Interviewer: The target is peptidyl-tRNA hydrolase from an unclassified Klosneuvirinae virus, with this sequence: METKKEDNIVMYIILNSDLSMTKGKCVSQACHVVQLITEKILRSGYESDHIPEEYIIYKKWSLCPTKIVLKATTEQLIRLSKMDGASEMIDDGQTQVHPDSLTCVGFAPSNKLYDIMKDFKLL

The starting antibody Fv, numbered sequentially along each chain, is: VH: QVQLVQSGAEVKKPGASVKVSCKASGYTFTNSNIHWVRQAPGQGLEWMGTIRPKSGNTNYAQKFQGRVSMTRDTSTSTVYMELSSLRYEDTAVYYCARENVYYFGDGFYIANRYLDYWGQGTLVTVSS VL: QSVLTQPASVSGSPGQSITISCTGTSSDVEEYLKVSWYQQHPGKAPKLMIYEVSKRASGVSSRFSGSKSGNTASLTISGLQAEDEADYYCFSHENPTTYVFGGGTKLTVL

The predicted pose of the binder on its target:
Amino acid sequence: METKKEDNIVMYIILNSDLSMTKGKCVSQACHVVQLITEKILRSGYESDHIPEEYIIYKKWSLCPTKIVLKATTEQLIRLSKMDGASEMIDDGQTQVHPDSLTCVGFAPSNKLYDIMKDFKLL
Amino acid sequence: QVQLVQSGAEVKKPGASVKVSCKASGYTFTNSNIHWVRQAPGQGLEWMGTIRPKSGNTNYAQKFQGRVSMTRDTSTSTVYMELSSLRYEDTAVYYCARENVYYFGDGFYIANRYLDYWGQGTLVTVSS
Amino acid sequence: QSVLTQPASVSGSPGQSITISCTGTSSDVEEYLKVSWYQQHPGKAPKLMIYEVSKRASGVSSRFSGSKSGNTASLTISGLQAEDEADYYCFSHENPTTYVFGGGTKLTVL
């Protein structure tokens, strides 16, 4: 199957499958990450003398704003968090056994992440 | 604006402990992670650990586990780093540095992962 | 444990461009490395130059740029000037709570 780059602009959101998060908590983590990603991209567009590449990709994505929500083990999520463009959500220890638990990683809209993300399961 | 002001230079003997302070001003103290980084003479930067002022939570580099203790006093916007059982190789300049964080109202945060403001450094000399 | 490898030294003449590399080591293949870069002049505290791989900190000259390819991040300084002579460090987290500096690169301006 041949997939066009522009046709595969996706916002990926990956939740930690090793944590016992309620459905509401999972949803709130995804919402926080989307809010942060969006605010950062929009700010970069108005704070710059030229339009950043990430803003251009965001505009293309916003015409059909696909999000895919996946799950990953803690070890996998830590690796994802080291990637450029990763936004990390961390629990301050109020609801987890271990403080500073990595709960969620989200990425700005991109057509370059499929080969990495294809091996993770849907939430 | 944002400032991190550290305590003055110290001279200690091997086996003693040292406690360095770092007073923050110009921002909301609890919206940060404070990192401690040291630099031995002629050497590179070495990450020692973090403290999060909001919770008091700490995370230390493995090399310093058991010898380092980081604390904070939110009423004075001050963090402290204490290094015990000092050795000659602990002679270094010790820096505090700020990592700004974004808190949501439900106890979750996003860390920025970079150190935007640094203290002036505190020279600790270990000599007999 | 993660290691960030930098060359010990680089040099260039005024007006030239130079590049300082920062290569992560890992037991697994990683296609991206997220780093920040710090400049340190002798006797001074480090100063943030680049964050999130390629974004310049406030007040940093456009002569400084960051990029990456695979597991290698790069700091490029164009139009080299005498005041650029300093030590340069890359920095990244290993996991949500621990961090590592590269070994540092001494830049000499000839």

Designer: All structures and binding effects here come from computational prediction, not from laboratory measurement.

Interviewer: What happens with heavy p.Arg52Pro in CDR-H2 plus heavy p.Tyr109Glu in CDR-H3?

Designer: The mutant is predicted to weaken binding greatly, and no reliable binding mode emerges. Heavy Arg52 originally forms salt bridges with target Asp92 and Asp100, while heavy Tyr109 lies against target Ile90 and Asp92 and hydrogen-bonds to Asp100. Removing a positive charge and adding a negative one beside these acids probably hurts, though neither replacement can be blamed alone.

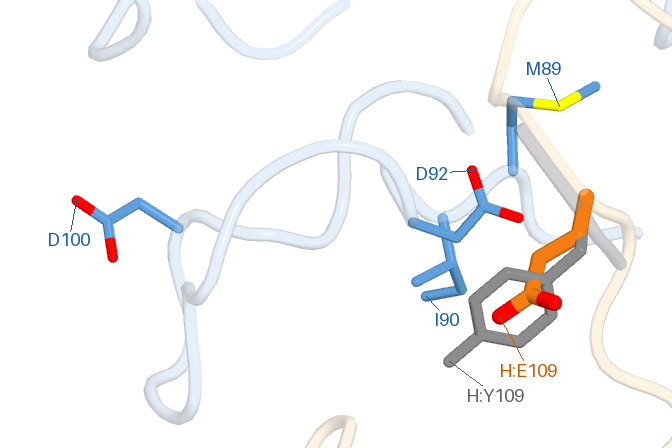
Heavy p.Tyr109Glu near target Ile90, Asp92 and Asp100, with the old side chain gray, the new one orange and target residues blue. The close-ups each come from a single predicted structure, whose polar contacts are dashed; the discussion ignores those that don't recur across predictions.

Interviewer: And heavy p.Ser55Tyr, in CDR-H2?

Designer: Predicted affinity is about the same. Serine only grazes target Asp92, whereas tyrosine rests against Asp92 and Gln94 and hydrogen-bonds to the latter. The extra contacts bring no evident benefit, so the starting sequence remains the working design.

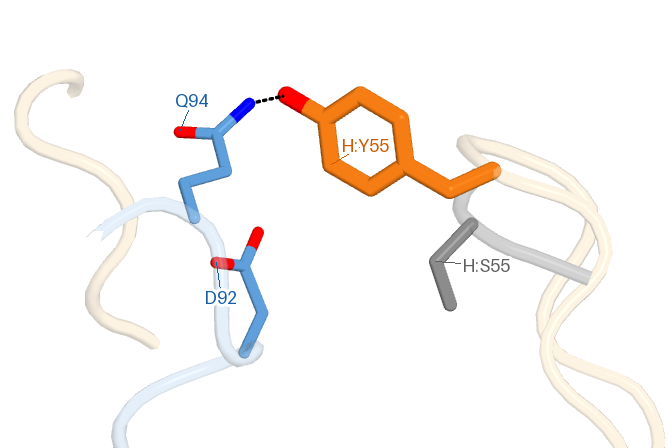
Heavy p.Ser55Tyr with target Asp92 and Gln94.

Interviewer: What does light p.Tyr32Phe do in CDR-L1?

Designer: The modelled interface holds steady. The ring keeps target Met83 and Ile116 but loses Asp84, which suggests that the hydroxyl contributes little. Tyrosine stays.

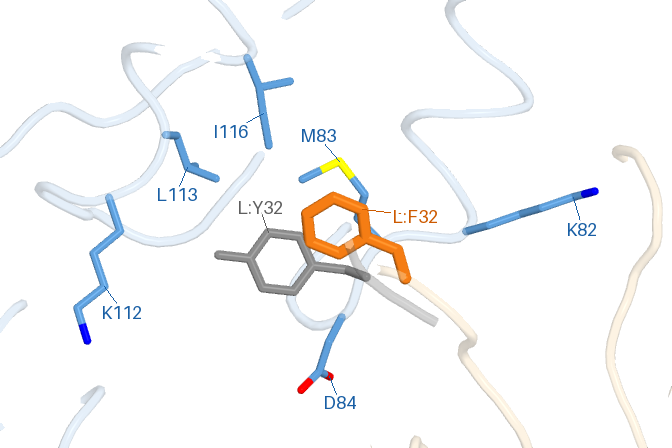
Light p.Tyr32Phe with target Met83, Asp84 and Ile116.

Interviewer: How about heavy p.Phe104Asn with heavy p.Gly107Lys, both in CDR-H3?

Designer: The mutant is level by the score and is set aside. Asparagine retains target His32 but gives up Met89. Lysine preserves glycine's backbone hydrogen bond to target Asp92, a bond that needs no particular side chain. Heavy Asp106 and Tyr109 lose their hydrogen bonds to target His32 and Asp100, respectively, while heavy Ser55 and Asn57 gain bonds to target Asp92, perhaps compensating.

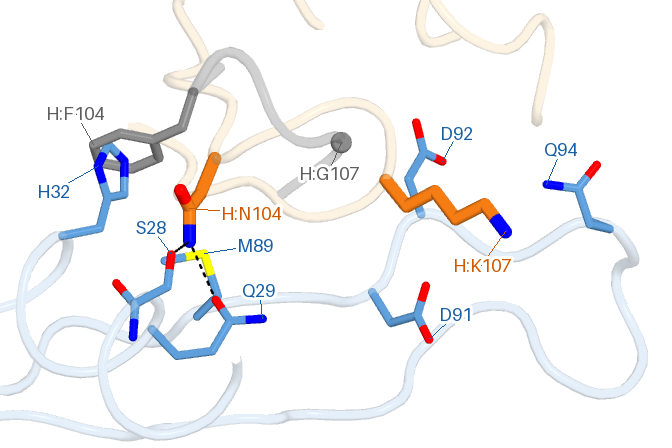
Heavy p.Gly107Lys and p.Phe104Asn with target His32, Met89 and Asp92.

Interviewer: Staying in that loop, what about heavy p.Phe108Leu?

Designer: Binding is predicted to change little. Phenylalanine lies among target Lys25, Gln29, Met89, Asp91 and Thr103. Leucine loses Lys25 and Thr103 but picks up His32, and heavy Arg52 loses its bridge to target Asp92. A smaller hydrophobic group seems adequate here, though it is not adopted.

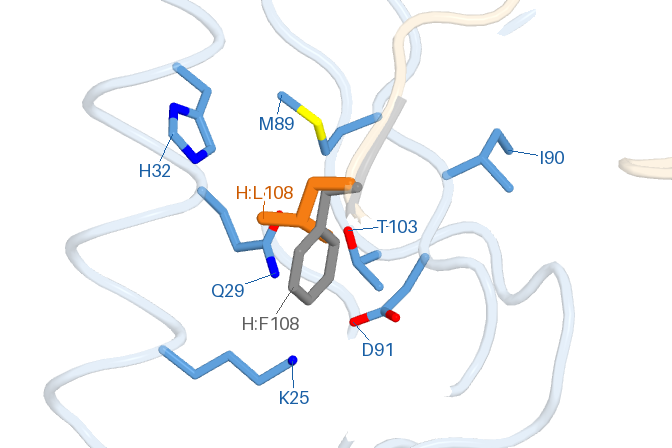
Heavy p.Phe108Leu with target Lys25, Gln29, Met89 and Asp91.

Interviewer: And heavy p.Tyr109Leu with heavy p.Ala111Met, also in CDR-H3?

Designer: No real shift in affinity is expected, so neither is kept. Leucine maintains the backbone bond to target Ile90 and the packing against Ile90 and Asp92, but cannot donate tyrosine's hydrogen bond to Asp100. Methionine settles against Ile90, which alanine hardly reaches. The hydroxyl appears dispensable, at least in this pairing.

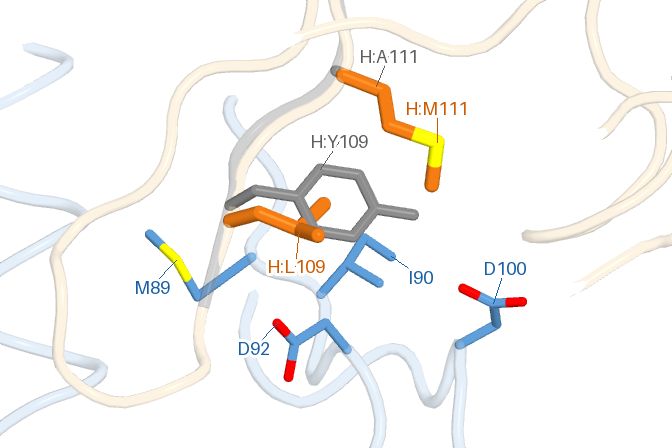
Heavy p.Tyr109Leu and p.Ala111Met with target Ile90, Asp92 and Asp100.

Interviewer: What comes of heavy p.Phe104Tyr?

Designer: The modelled interface neither improves nor deteriorates. The ring still meets target His32 and Met89, and the hydroxyl bonds to the His32 backbone. That bond may merely repay the cost of taking the hydroxyl out of water. Phenylalanine remains.

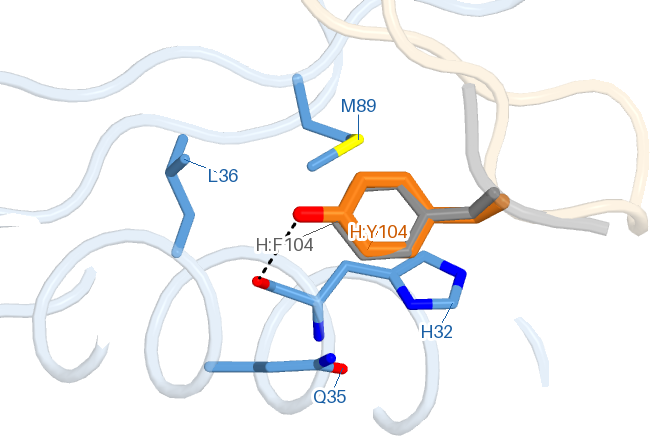
Heavy p.Phe104Tyr with target His32 and Met89.

Interviewer: Back in CDR-H2, how does heavy p.Asn57Ser fare?

Designer: It ties with the working design by the score and is not retained. Asparagine touches target Pro99, while the shorter serine just brushes Asp100. Heavy Asn59 loses its hydrogen bond to target Asp100, and heavy Phe108 gains contact with target Gln94. Asparagine seems to supply little that is essential.

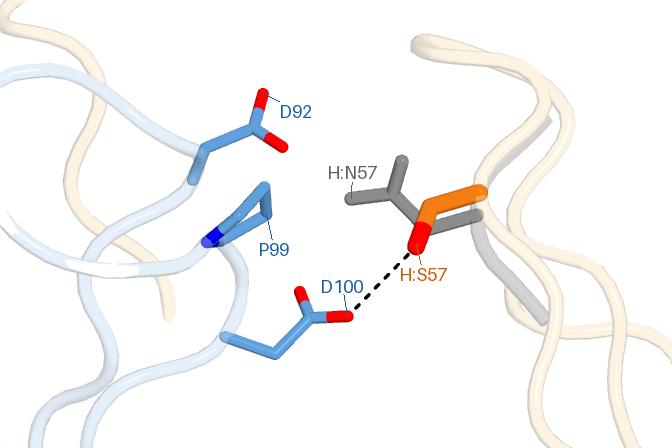
Heavy p.Asn57Ser with target Pro99 and Asp100.

Interviewer: What about heavy p.Ile110Met with heavy p.Arg113Thr, in CDR-H3?

Designer: This mutant is expected to reduce affinity and is dropped. Methionine keeps isoleucine's contact with target Leu36 but not Met89. Threonine makes no lasting contact, so arginine's salt bridge to target Glu88 disappears. Either loss could matter, and other contacts shift too.

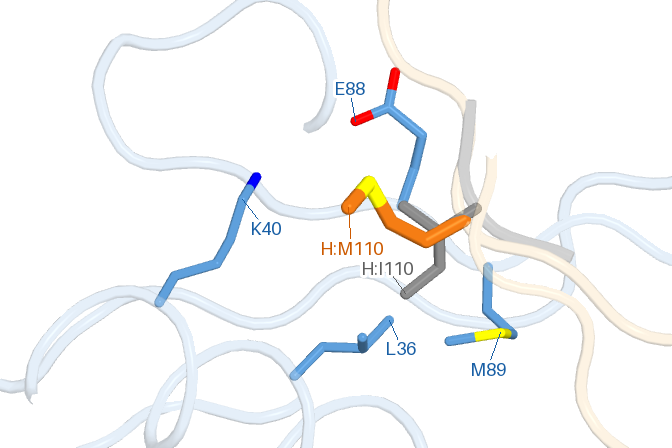
Heavy p.Ile110Met with target Leu36 and Met89.

Interviewer: And heavy p.Arg113Leu by itself?

Designer: It is inferior by the score, so arginine stays. Leucine scarcely reaches target Glu88 and cannot pair with its charge. Light Lys34 forms a bridge to that glutamate instead, while heavy Arg52 loses its bridge to target Asp92. Both mutants lacking heavy Arg113 suffer, which suggests that its salt bridge matters.

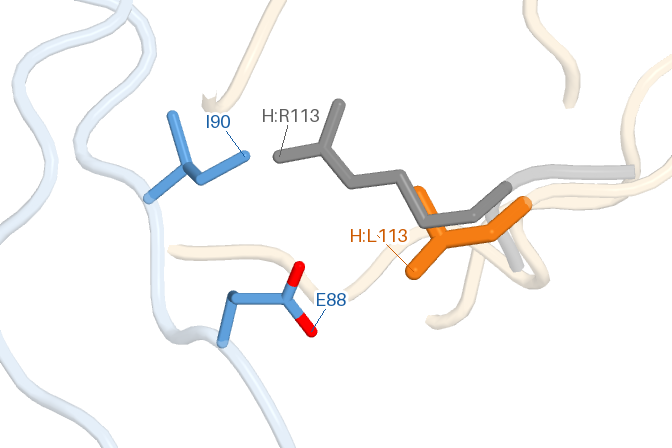
Heavy p.Arg113Leu with target Glu88 and Ile90.

Interviewer: What does light p.Lys34Arg, in CDR-L1, do?

Designer: It is predicted to strengthen binding and becomes the working design. Lysine hydrogen-bonds to the backbone of target Lys82 and Ala86. Arginine keeps both bonds, adds one to the Ser81 backbone, lies against Lys82 and Met83, and forms a salt bridge with Glu88. The charge is unchanged, so the gain probably comes from its longer reach and broad guanidinium group, which can serve several acceptors at once.

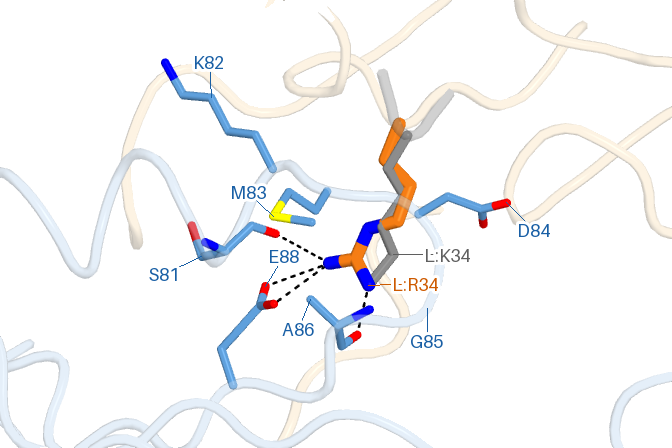
Light p.Lys34Arg with target Ser81, Lys82, Ala86 and Glu88.

Interviewer: On that background, how is heavy p.Ile110Trp?

Designer: The modelled interface improves, and tryptophan joins the working design. Isoleucine touches target Leu36 and Met89, whereas tryptophan spans Leu36 and Lys40. Its broad ring plausibly covers more of this helix, including the hydrocarbon stem of the lysine. Elsewhere, heavy Phe108 gains contact with target Lys25, and light Pro96 with target Ile90.

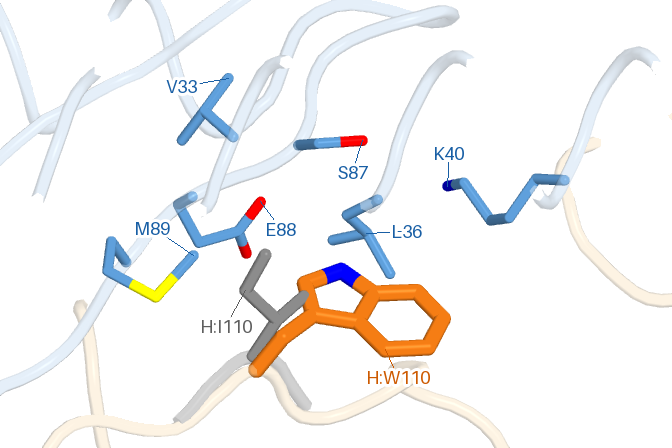
Heavy p.Ile110Trp with target Leu36, Lys40 and Met89.

Interviewer: What about light p.Tyr32Val together with light p.Pro96Ser, in CDR-L3?

Designer: Expected affinity is essentially unchanged, and neither is carried forward. In the working design, light Tyr32 rests on target Met83; valine loses this but makes a backbone bond to Asp84. Serine keeps proline's contact with target Ile90, loses Ile78 and Leu102, and bonds to the Asp100 backbone. New hydrogen bonds may offset the lost packing.

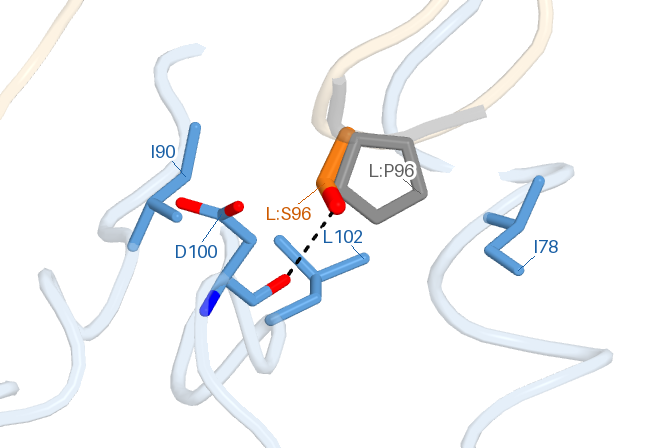
Light p.Pro96Ser with target Ile78, Ile90, Asp100 and Leu102.

Interviewer: And a larger ring, light p.Tyr32Trp?

Designer: By the score, it is comparable to the working design. Tryptophan keeps target Met83 and adds a backbone bond to Asp84. None of the replacements at this position shifts the prediction appreciably, so it appears permissive. Tyrosine stays.

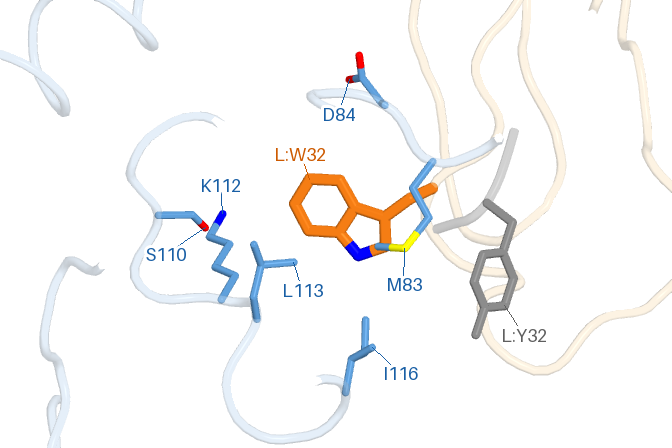
Light p.Tyr32Trp near target Met83 and Asp84, with the old binder overlaid on the new pose.

Interviewer: How does heavy p.Phe108Glu turn out?

Designer: The modelled interface deteriorates, so phenylalanine is retained. Glutamate gains a salt bridge to target Lys25 and a hydrogen bond to Gln29, but loses Met89 and Thr103 and sits close to the negative Asp91. Since leucine is tolerated, the likely trouble is placing an acid beside another acid at a site that suits hydrophobic packing.

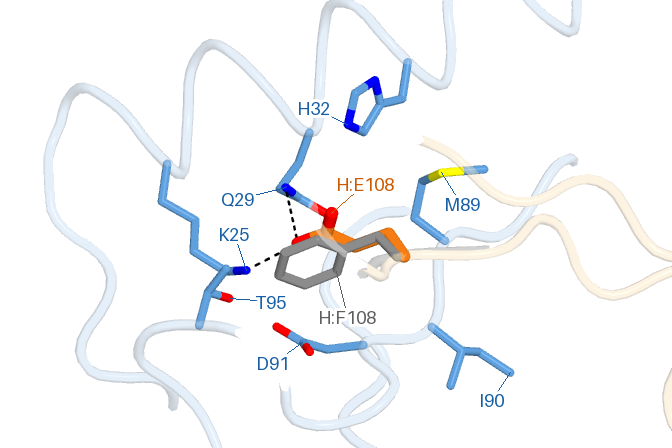
Heavy p.Phe108Glu with target Lys25, Gln29, Met89 and Asp91.

Interviewer: What happens when heavy p.Asn57Arg is combined with light p.Pro96Ala?

Designer: The pair is expected to enhance affinity, and both enter the working design. By now heavy Asn57 hydrogen-bonds to the side chain and backbone of target Asp92. Arginine keeps the backbone bond, lies along Asp92 and Gly93, and forms a salt bridge with Asp100. Alanine keeps target Leu102 but releases Ile78 and Ile90. Extra positive charge at this acidic loop is a plausible explanation, but neither replacement is examined alone.

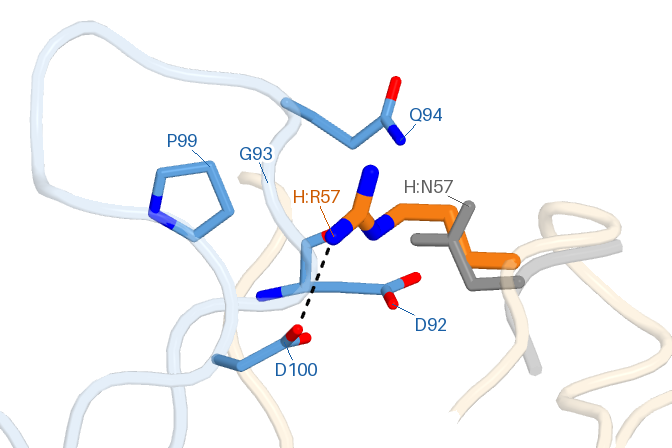
Heavy p.Asn57Arg with target Asp92, Gly93 and Asp100.

Interviewer: And heavy p.Phe104Leu with heavy p.Trp110Ile?

Designer: This mutant is predicted to weaken binding sharply and is discarded. Leucine holds target His32 and Met89 but loses Leu36, which phenylalanine reaches in the working design. Isoleucine keeps Leu36 and trades Lys40 for Met89, undoing an earlier favorable replacement. Shrinking both aromatics probably leaves the helix poorly covered, although their shares cannot be separated and the contacts do not fully explain so large a drop.

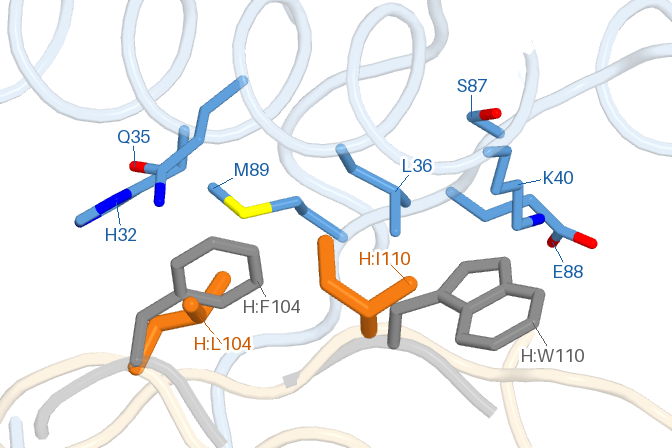
Heavy p.Trp110Ile and p.Phe104Leu with target His32, Leu36, Lys40 and Met89.

Interviewer: Which design is best overall?

Designer: The one carrying light p.Lys34Arg and p.Pro96Ala with heavy p.Asn57Arg and p.Ile110Trp. It is far superior to the start by the score, and its interface is predicted with confidence. Its sequence is: VH: QVQLVQSGAEVKKPGASVKVSCKASGYTFTNSNIHWVRQAPGQGLEWMGTIRPKSGRTNYAQKFQGRVSMTRDTSTSTVYMELSSLRYEDTAVYYCARENVYYFGDGFYWANRYLDYWGQGTLVTVSS VL: QSVLTQPASVSGSPGQSITISCTGTSSDVEEYLRVSWYQQHPGKAPKLMIYEVSKRASGVSSRFSGSKSGNTASLTISGLQAEDEADYYCFSHENATTYVFGGGTKLTVL

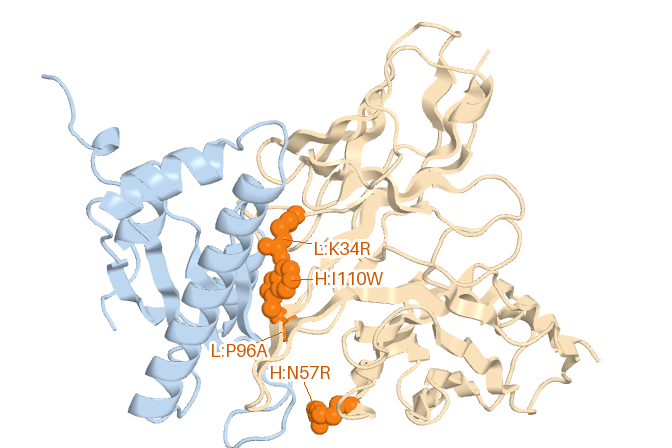
The whole final complex, with the target pale blue, the binder pale orange and side chains that differ from the start as orange spheres.

Interviewer: So what does this target want from a binder?

Designer: The predictions favor positive charge facing its acidic residues: arginines at heavy 52 and 57 for the loop bearing target Asp92 and Asp100, and at heavy 113 and light 34 for target Glu88. Support is most direct for the latter two, each changed on its own.

They also favor hydrophobic cover from CDR-H3: tryptophan at heavy 110 over target Leu36 and Lys40, an aromatic at heavy 104 near target His32, and phenylalanine or leucine at heavy 108 against target Met89. Backbone bonds from heavy 107 and 109 to target Asp92 and Ile90 persist in the best design, while heavy 55 and light 32 seem tolerant of change.

The predictions argue against an acid at heavy 108, losing the charge at heavy 113, combining proline at heavy 52 with glutamate at heavy 109, and shrinking heavy 104 and 110 together.